Mutations in a nanobody directed at a PTS EIIB domain protein

The target is a PTS EIIB type-3 domain-containing protein from an unclassified member of the Chloroflexota, and the sequence used may cover only one domain. The site comprises helical residues from His29 to Val37 and from Asp96 to Leu110, with loop residues Gly38, Asp101 and Pro117 to Arg120. All structures and outcomes here come from prediction, and no affinity has been measured.

Target sequence: MGASADSSAALRVIMVCAGGMSSSLVEGHIRQAAEAVGLALDLRSMSVFELERIDFGLAPAVDVILVAPQVRFLRRSVERRTAPAGIAVLSIEPMDFGMADGEAILHKLLTATGRAPAARA

Starting nanobody sequence: QVQLVESGGGLVQAGGSLRLACIASGRTSSIYIMAWFRQAPGKEREFVAAIFSSGYLIYYGESVKGRFTISRDNAKNTVYLQMNRLKPEDTAVYFCAARPREFRGRLDTVANYFWGQGTQVTVSS

Predicted complex (target, then binder):
């Protein structure tokens, strides 16, 4: 569970995806939305293979794993592997991924983690 | 280019309500954020509210949270600001602002927006 009581640190997010240009565009749009709302965001994309090599007991903390639609069938195995570390696992809706709707995806992240974005106003 | 026209301003007694509208025209398909700012005499322009094009993200300035509601009507390219429980401190010129996706930065700064001409809101005690 990615608790956000300590909002001074970046929200650390891994997006598990098949790769390619649409993953890069989605990633860029999420970062743009985070910048607009003043959220410190550490977002990395990786393949399932890369994710399998992470030892969540030893690695730097990860708050959320986003599962892209193309690899949606792996969600349960990811959840089982990350549950002991308290990491939230969220699916990206196919329409949000296909339209590169970074705002919808960021909204899901903020809702799931209880993080209020840091707008200056 | 985007043109923004505000309407709905006027004089209202404290405790009253007003609804502002902002109609966008021109290259509206590129608009990423629509926002309201306000400027009281002798003060800097202050963030009031913003809504992203997707409609999922909505933000308010602390002084108006709970009293003002921003919304949009995509079919009309119009953004609204419903202002309830108005106070004399809300007296200002209210500006509609639009940010296209190619512009970056925090939503609550005055940089990187196209601006309307503003509409006066006066709240009498």

Numbering runs sequentially along each chain, without an antibody numbering scheme. The nanobody initially meets the target through Tyr32 of CDR1 and through CDR2 and CDR3. Each trial makes one nanobody mutation in the reference, which is the best design so far.

Trial 1. Changing serine 54 to lysine in CDR2 is predicted to be advantageous. The serine only grazes the target's Asp101 and Glu103, whereas the lysine forms a salt bridge with Asp101, packs against Glu103 and hydrogen-bonds to it through the backbone. A long, positive side chain probably suits this acidic patch. Nanobody Leu57 also gains a backbone hydrogen bond to Glu103, and the variant becomes the reference.

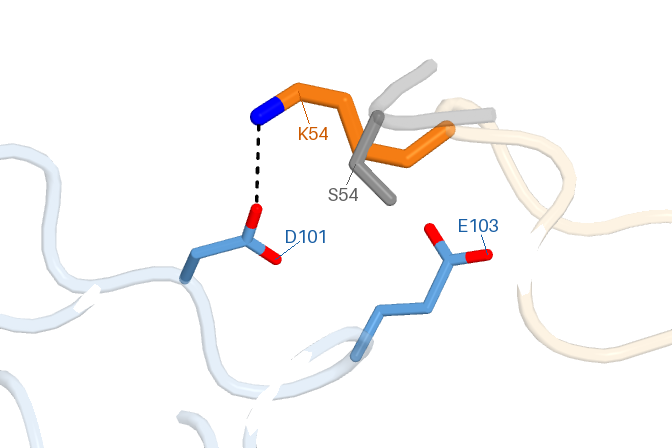
Serine 54 to lysine beside target Asp101 and Glu103, with the old side chain gray, the new one orange and target residues blue. The close-ups each come from a single predicted structure, whose polar contacts are dashed; only those that persist from model to model count as bonds in the text.

Trial 2. With leucine 57 to phenylalanine in CDR2, the modelled interface deteriorates sharply. The leucine packs against target Glu103 and His107 while its backbone bonds to Glu103, but the variant cannot be placed reliably. A rigid ring may be too bulky against this helix. Leu57 stays.

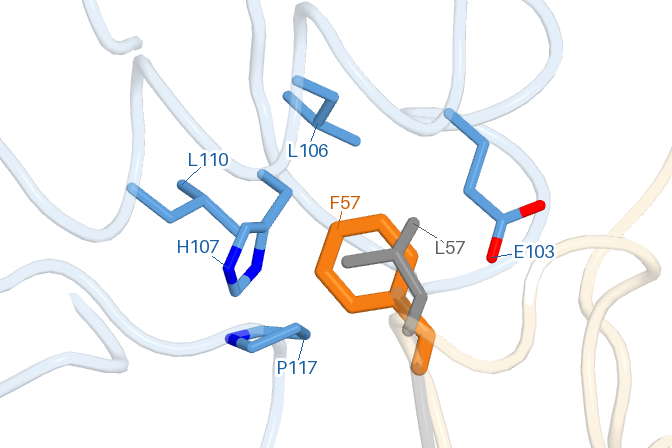
Leucine 57 to phenylalanine, with target Glu103, Leu106, His107, Leu110 and Pro117.

Trial 3. Mutating arginine 104 to leucine in CDR3 is predicted to be severely damaging. The arginine lies against target Gln32 and Glu35, and no dependable complex emerges without it in this trial. A branched hydrophobic group may sit poorly beside these polar residues, and the mutation is dropped.

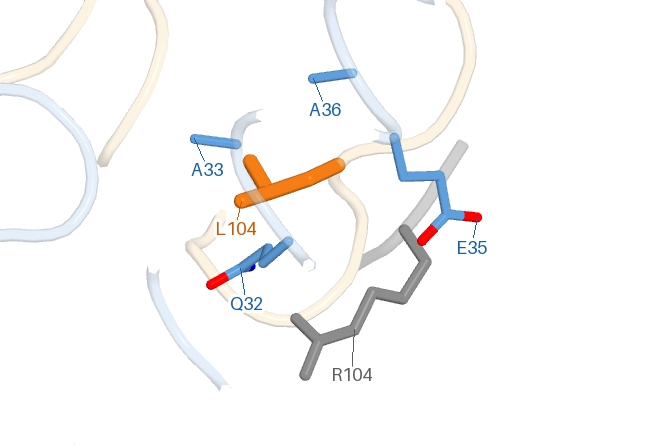
Arginine 104 to leucine, laid onto the reference pose, with target Gln32, Ala33, Glu35 and Ala36.

Trial 4. The CDR2 variant phenylalanine 52 to tryptophan is expected to be a much weaker binder. Phe52 rests on target Ala33, Ala36, Val37 and Glu103, a largely nonpolar patch spanning two helices. The tryptophan variant has no trustworthy pose, perhaps because its larger ring does not fit there. The reference is unchanged.

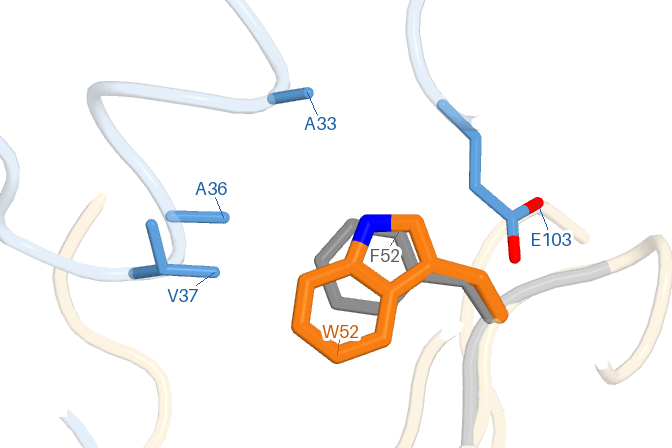
Phenylalanine 52 to tryptophan, laid onto the reference pose, with target Ala33, Ala36, Val37 and Glu103.

Trial 5. Aspartate 108 to tryptophan, in CDR3, is predicted to be tolerated, with no clear gain. The aspartate has no consistent target contact in the reference, while the tryptophan packs against Val37 and Arg120. However, nanobody Leu107 loses touch with Val37, and Gly105 loses its backbone hydrogen bond to target Glu35. Gains and losses may cancel, and Asp108 is retained.

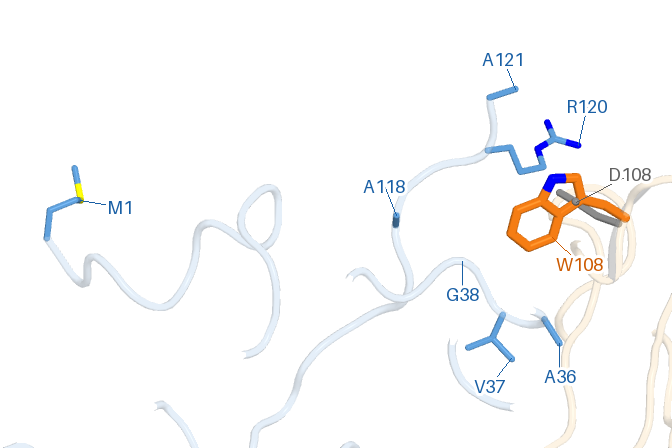
Aspartate 108 to tryptophan, with target residues including Val37, Gly38, Ala118 and Arg120.

Trial 6. The modelled interface deteriorates greatly on changing phenylalanine 52 to histidine. The packing on target Ala33, Ala36, Val37 and Glu103 gives way to an uncertain pose. Histidine is smaller than phenylalanine, so excess bulk is an unlikely cause, and its polarity may instead be a poor match for the alanines and valine. Phe52 remains.

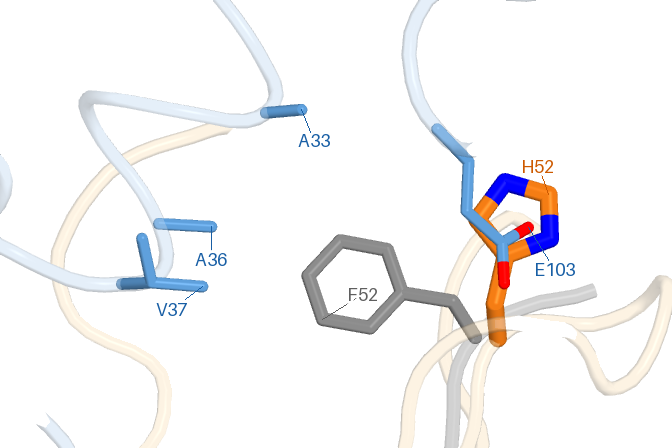
Phenylalanine 52 to histidine, laid onto the reference pose, with target Ala33, Ala36, Val37 and Glu103.

Trial 7. Arginine 104 to glycine leaves the modelled interface about as good as before. The packing against target Gln32 and Glu35 shrinks to a glancing contact with Glu35, and nanobody Leu107 loses its contact with target Val37. The arginine side chain thus appears dispensable, suggesting that trial 3 reflects a difficulty with leucine itself. The reference keeps Arg104.

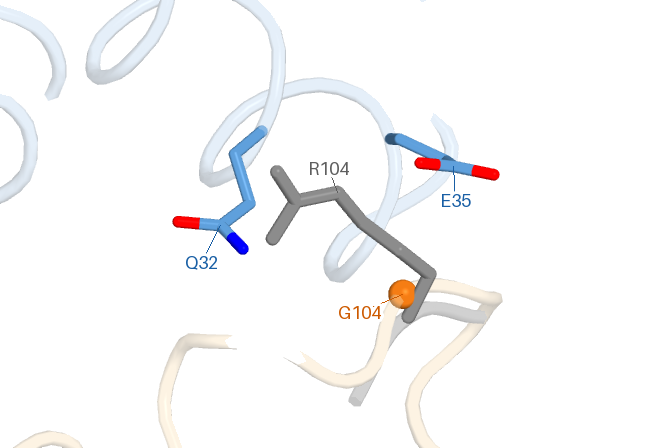
Arginine 104 to glycine, with target Gln32 and Glu35.

Trial 8. Phenylalanine 52 to tyrosine is predicted to be highly damaging. Only a hydroxyl is added to the ring that covers target Ala33, Ala36, Val37 and Glu103, yet the complex is no longer modelled with confidence. Together, the three substitutions suggest a close-fitting spot that disfavors both extra size and polar groups. Phe52 is kept.

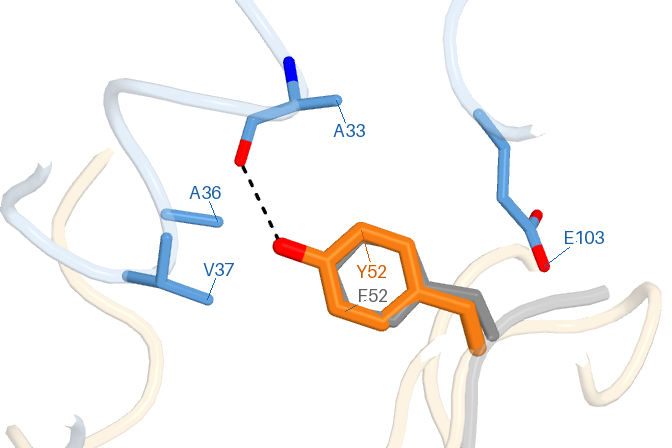
Phenylalanine 52 to tyrosine, with target Ala33, Ala36, Val37 and Glu103.

Trial 9. Changing glycine 105 to serine in CDR3 is expected to give a far weaker binder. The glycine's backbone hydrogen bond to target Glu35 disappears, the serine merely brushes Ala36, and nanobody Leu107 leaves target Val37. The same losses are tolerated in trial 5, so they hardly explain the outcome. The loop may need a backbone shape that favors glycine, which is retained.

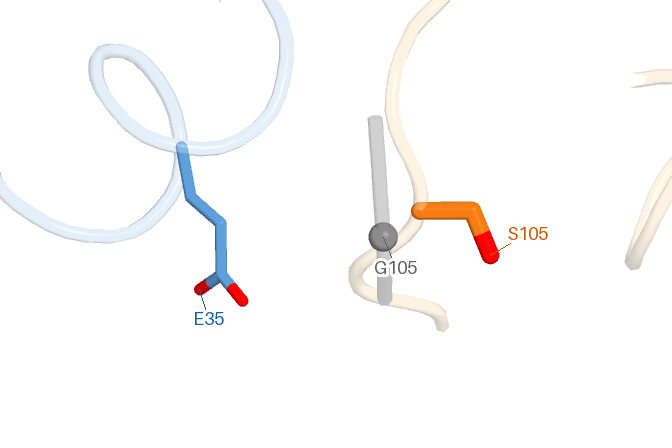
Glycine 105 to serine, with target Glu35.

Trial 10. The modelled interface improves with tyrosine 56 to leucine in CDR2. Both residues pack against target Glu103, Ala104 and His107 and make a backbone hydrogen bond to Glu103. Neighboring Leu57 now reaches target Leu106, although the Gly105 bond to Glu35 and the Leu107 contact with Val37 are lost. The compact, nonpolar leucine may let CDR2 settle better against the helix. This variant is the new reference.

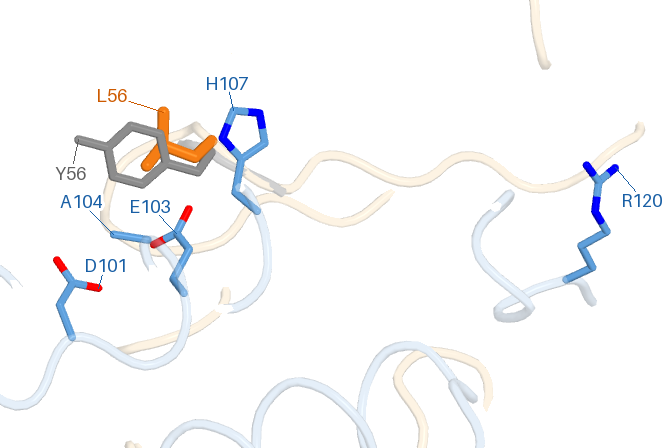
Tyrosine 56 to leucine, with target Asp101, Glu103, Ala104, His107 and Arg120.

Trial 11. Leucine 107 to alanine, in CDR3, is expected to be a weaker binder. The alanine preserves both the packing on target Ala36 and the hydrogen bond between their backbones, and nanobody Tyr32, Tyr59 and Arg101 even gain contacts. The contacts therefore do not explain the decline, though leucine may bury more surface or support the loop. Leu107 stays.

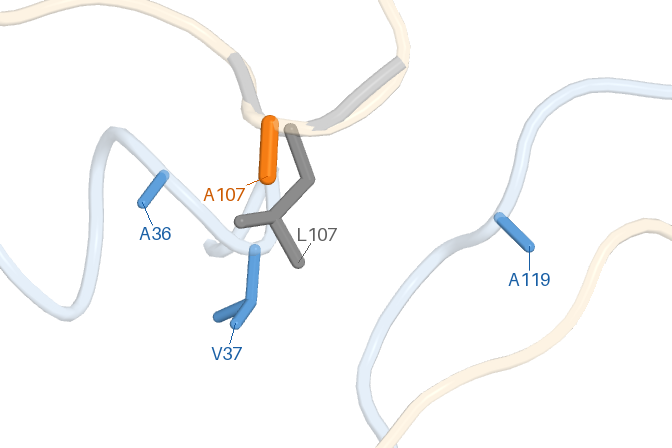
Leucine 107 to alanine, with target Ala36, Val37 and Ala119.

Trial 12. Mutating tyrosine 59 to methionine in CDR2 is predicted to be advantageous. Methionine keeps the tyrosine's packing on target Val37, Pro117 and Ala119 and adds Ala118. The nanobody's framework Phe47 and CDR3 Asp108 also come to rest on Ala119. A flexible hydrophobic chain plausibly follows this nonpolar surface better than a rigid ring does. Met59 is carried forward.

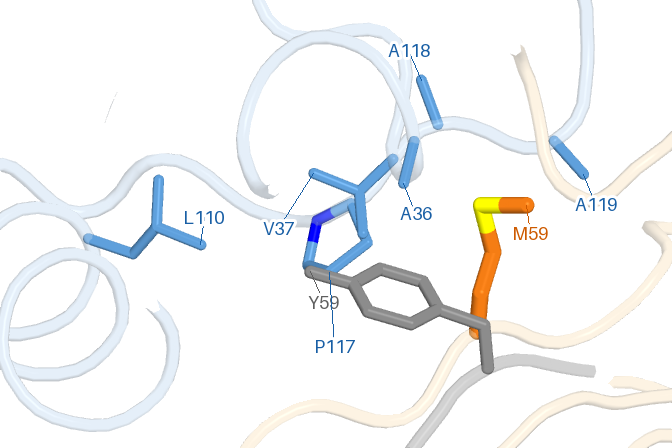
Tyrosine 59 to methionine, with target Ala36, Val37, Leu110 and Pro117 to Ala119.

Trial 13. With arginine 106 to glutamine in CDR3, the modelled interface deteriorates. Arginine hydrogen-bonds to the backbone of target Ala118 and packs against Arg120, while glutamine only skims Glu35, Ala36, Gly38 and Arg120. Nanobody Phe47 and Asp108 also lose Ala119, suggesting that arginine's reach helps hold this target loop close. Arg106 is retained.

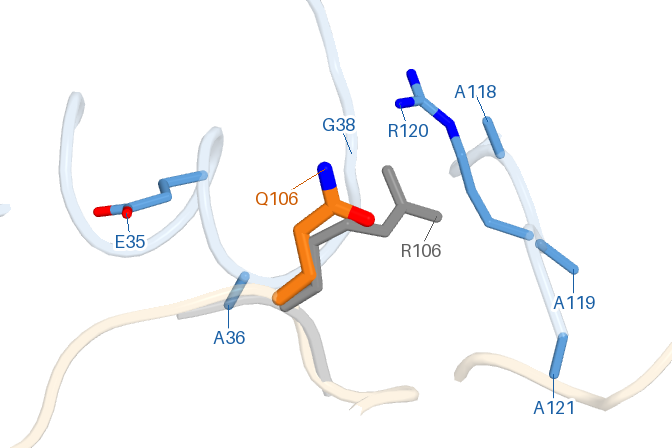
Arginine 106 to glutamine, with target Glu35, Ala36, Gly38 and Ala118 to Ala121.

Trial 14. Glycine 55 to asparagine, in CDR2, is predicted to be very damaging. Gly55 belongs to a run of backbone hydrogen bonds to target Glu103, and the variant yields no reliable placement. A side chain may crowd or reshape the turn that presents these bonds. The mutation is not adopted.

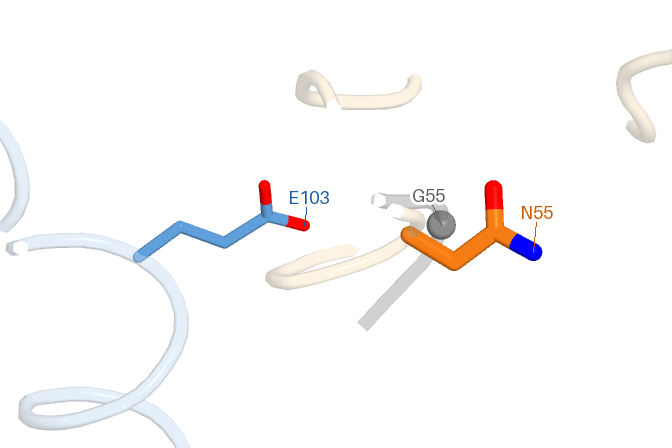
Glycine 55 to asparagine, laid onto the reference pose, with target Glu103.

Trial 15. The variant leucine 56 to histidine is expected to be a much weaker binder. Histidine hydrogen-bonds to target Asp101 and still packs on Glu103 and Ala104, but gives up His107 and the backbone bond to Glu103. Nanobody Ser53 and Lys54 lose their backbone bonds to Glu103 too, and Lys54 loses a salt bridge with target Asp96. The new polar contact seems to come at the cost of the wider CDR2 network, so Leu56 stays.

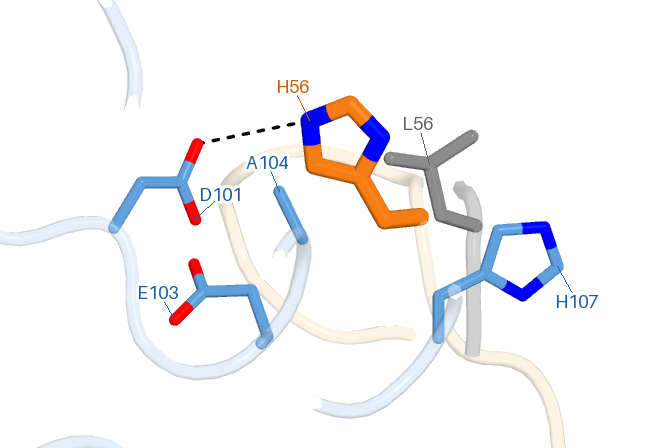
Leucine 56 to histidine, with target Asp101, Glu103, Ala104 and His107.

The best design overall is the variant from trial 12, combining serine 54 to lysine, tyrosine 56 to leucine and tyrosine 59 to methionine. Its interface is modelled with confidence, and it is expected to be a far stronger binder than the starting nanobody.

Final nanobody sequence: QVQLVESGGGLVQAGGSLRLACIASGRTSSIYIMAWFRQAPGKEREFVAAIFSKGLLIMYGESVKGRFTISRDNAKNTVYLQMNRLKPEDTAVYFCAARPREFRGRLDTVANYFWGQGTQVTVSS

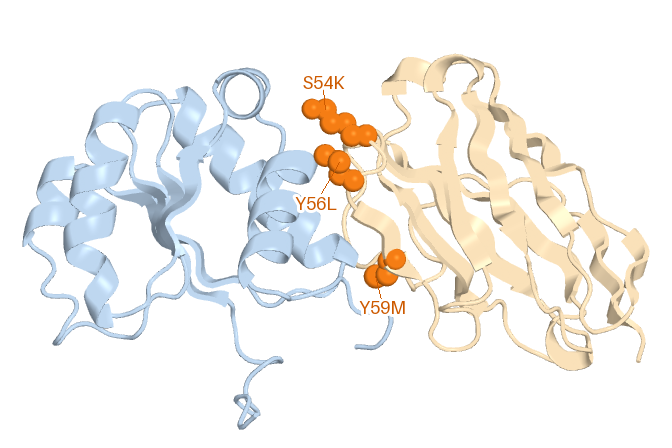
The whole final complex, with the target pale blue, the nanobody pale orange and side chains that differ from the start as orange spheres.

For this target, the predictions favor a CDR2 loop that holds Glu103 with backbone hydrogen bonds from nanobody positions 53 to 57, with glycine at 55 and a positive lysine at 54 facing target Asp96 and Asp101. Nonpolar side chains complete the fit: phenylalanine at 52 over the target's Ala33 and Val37, leucines at 56 and 57 beside its His107, and methionine at 59 against its Val37 and Pro117 to Ala119. In CDR3, they favor glycine at 105, arginine at 106 reaching the target's Ala118 backbone, and leucine at 107 on its Ala36, while Arg101 and Phe103, which are not varied, engage the target's His29 and Gln32 region. Positions 104 and 108 allow some change, although leucine at 104 is disfavored. The predictions also argue against larger or more polar rings at 52, rings at 56, 57 and 59, side chains added at the two glycines, and shorter ones at 106 and 107.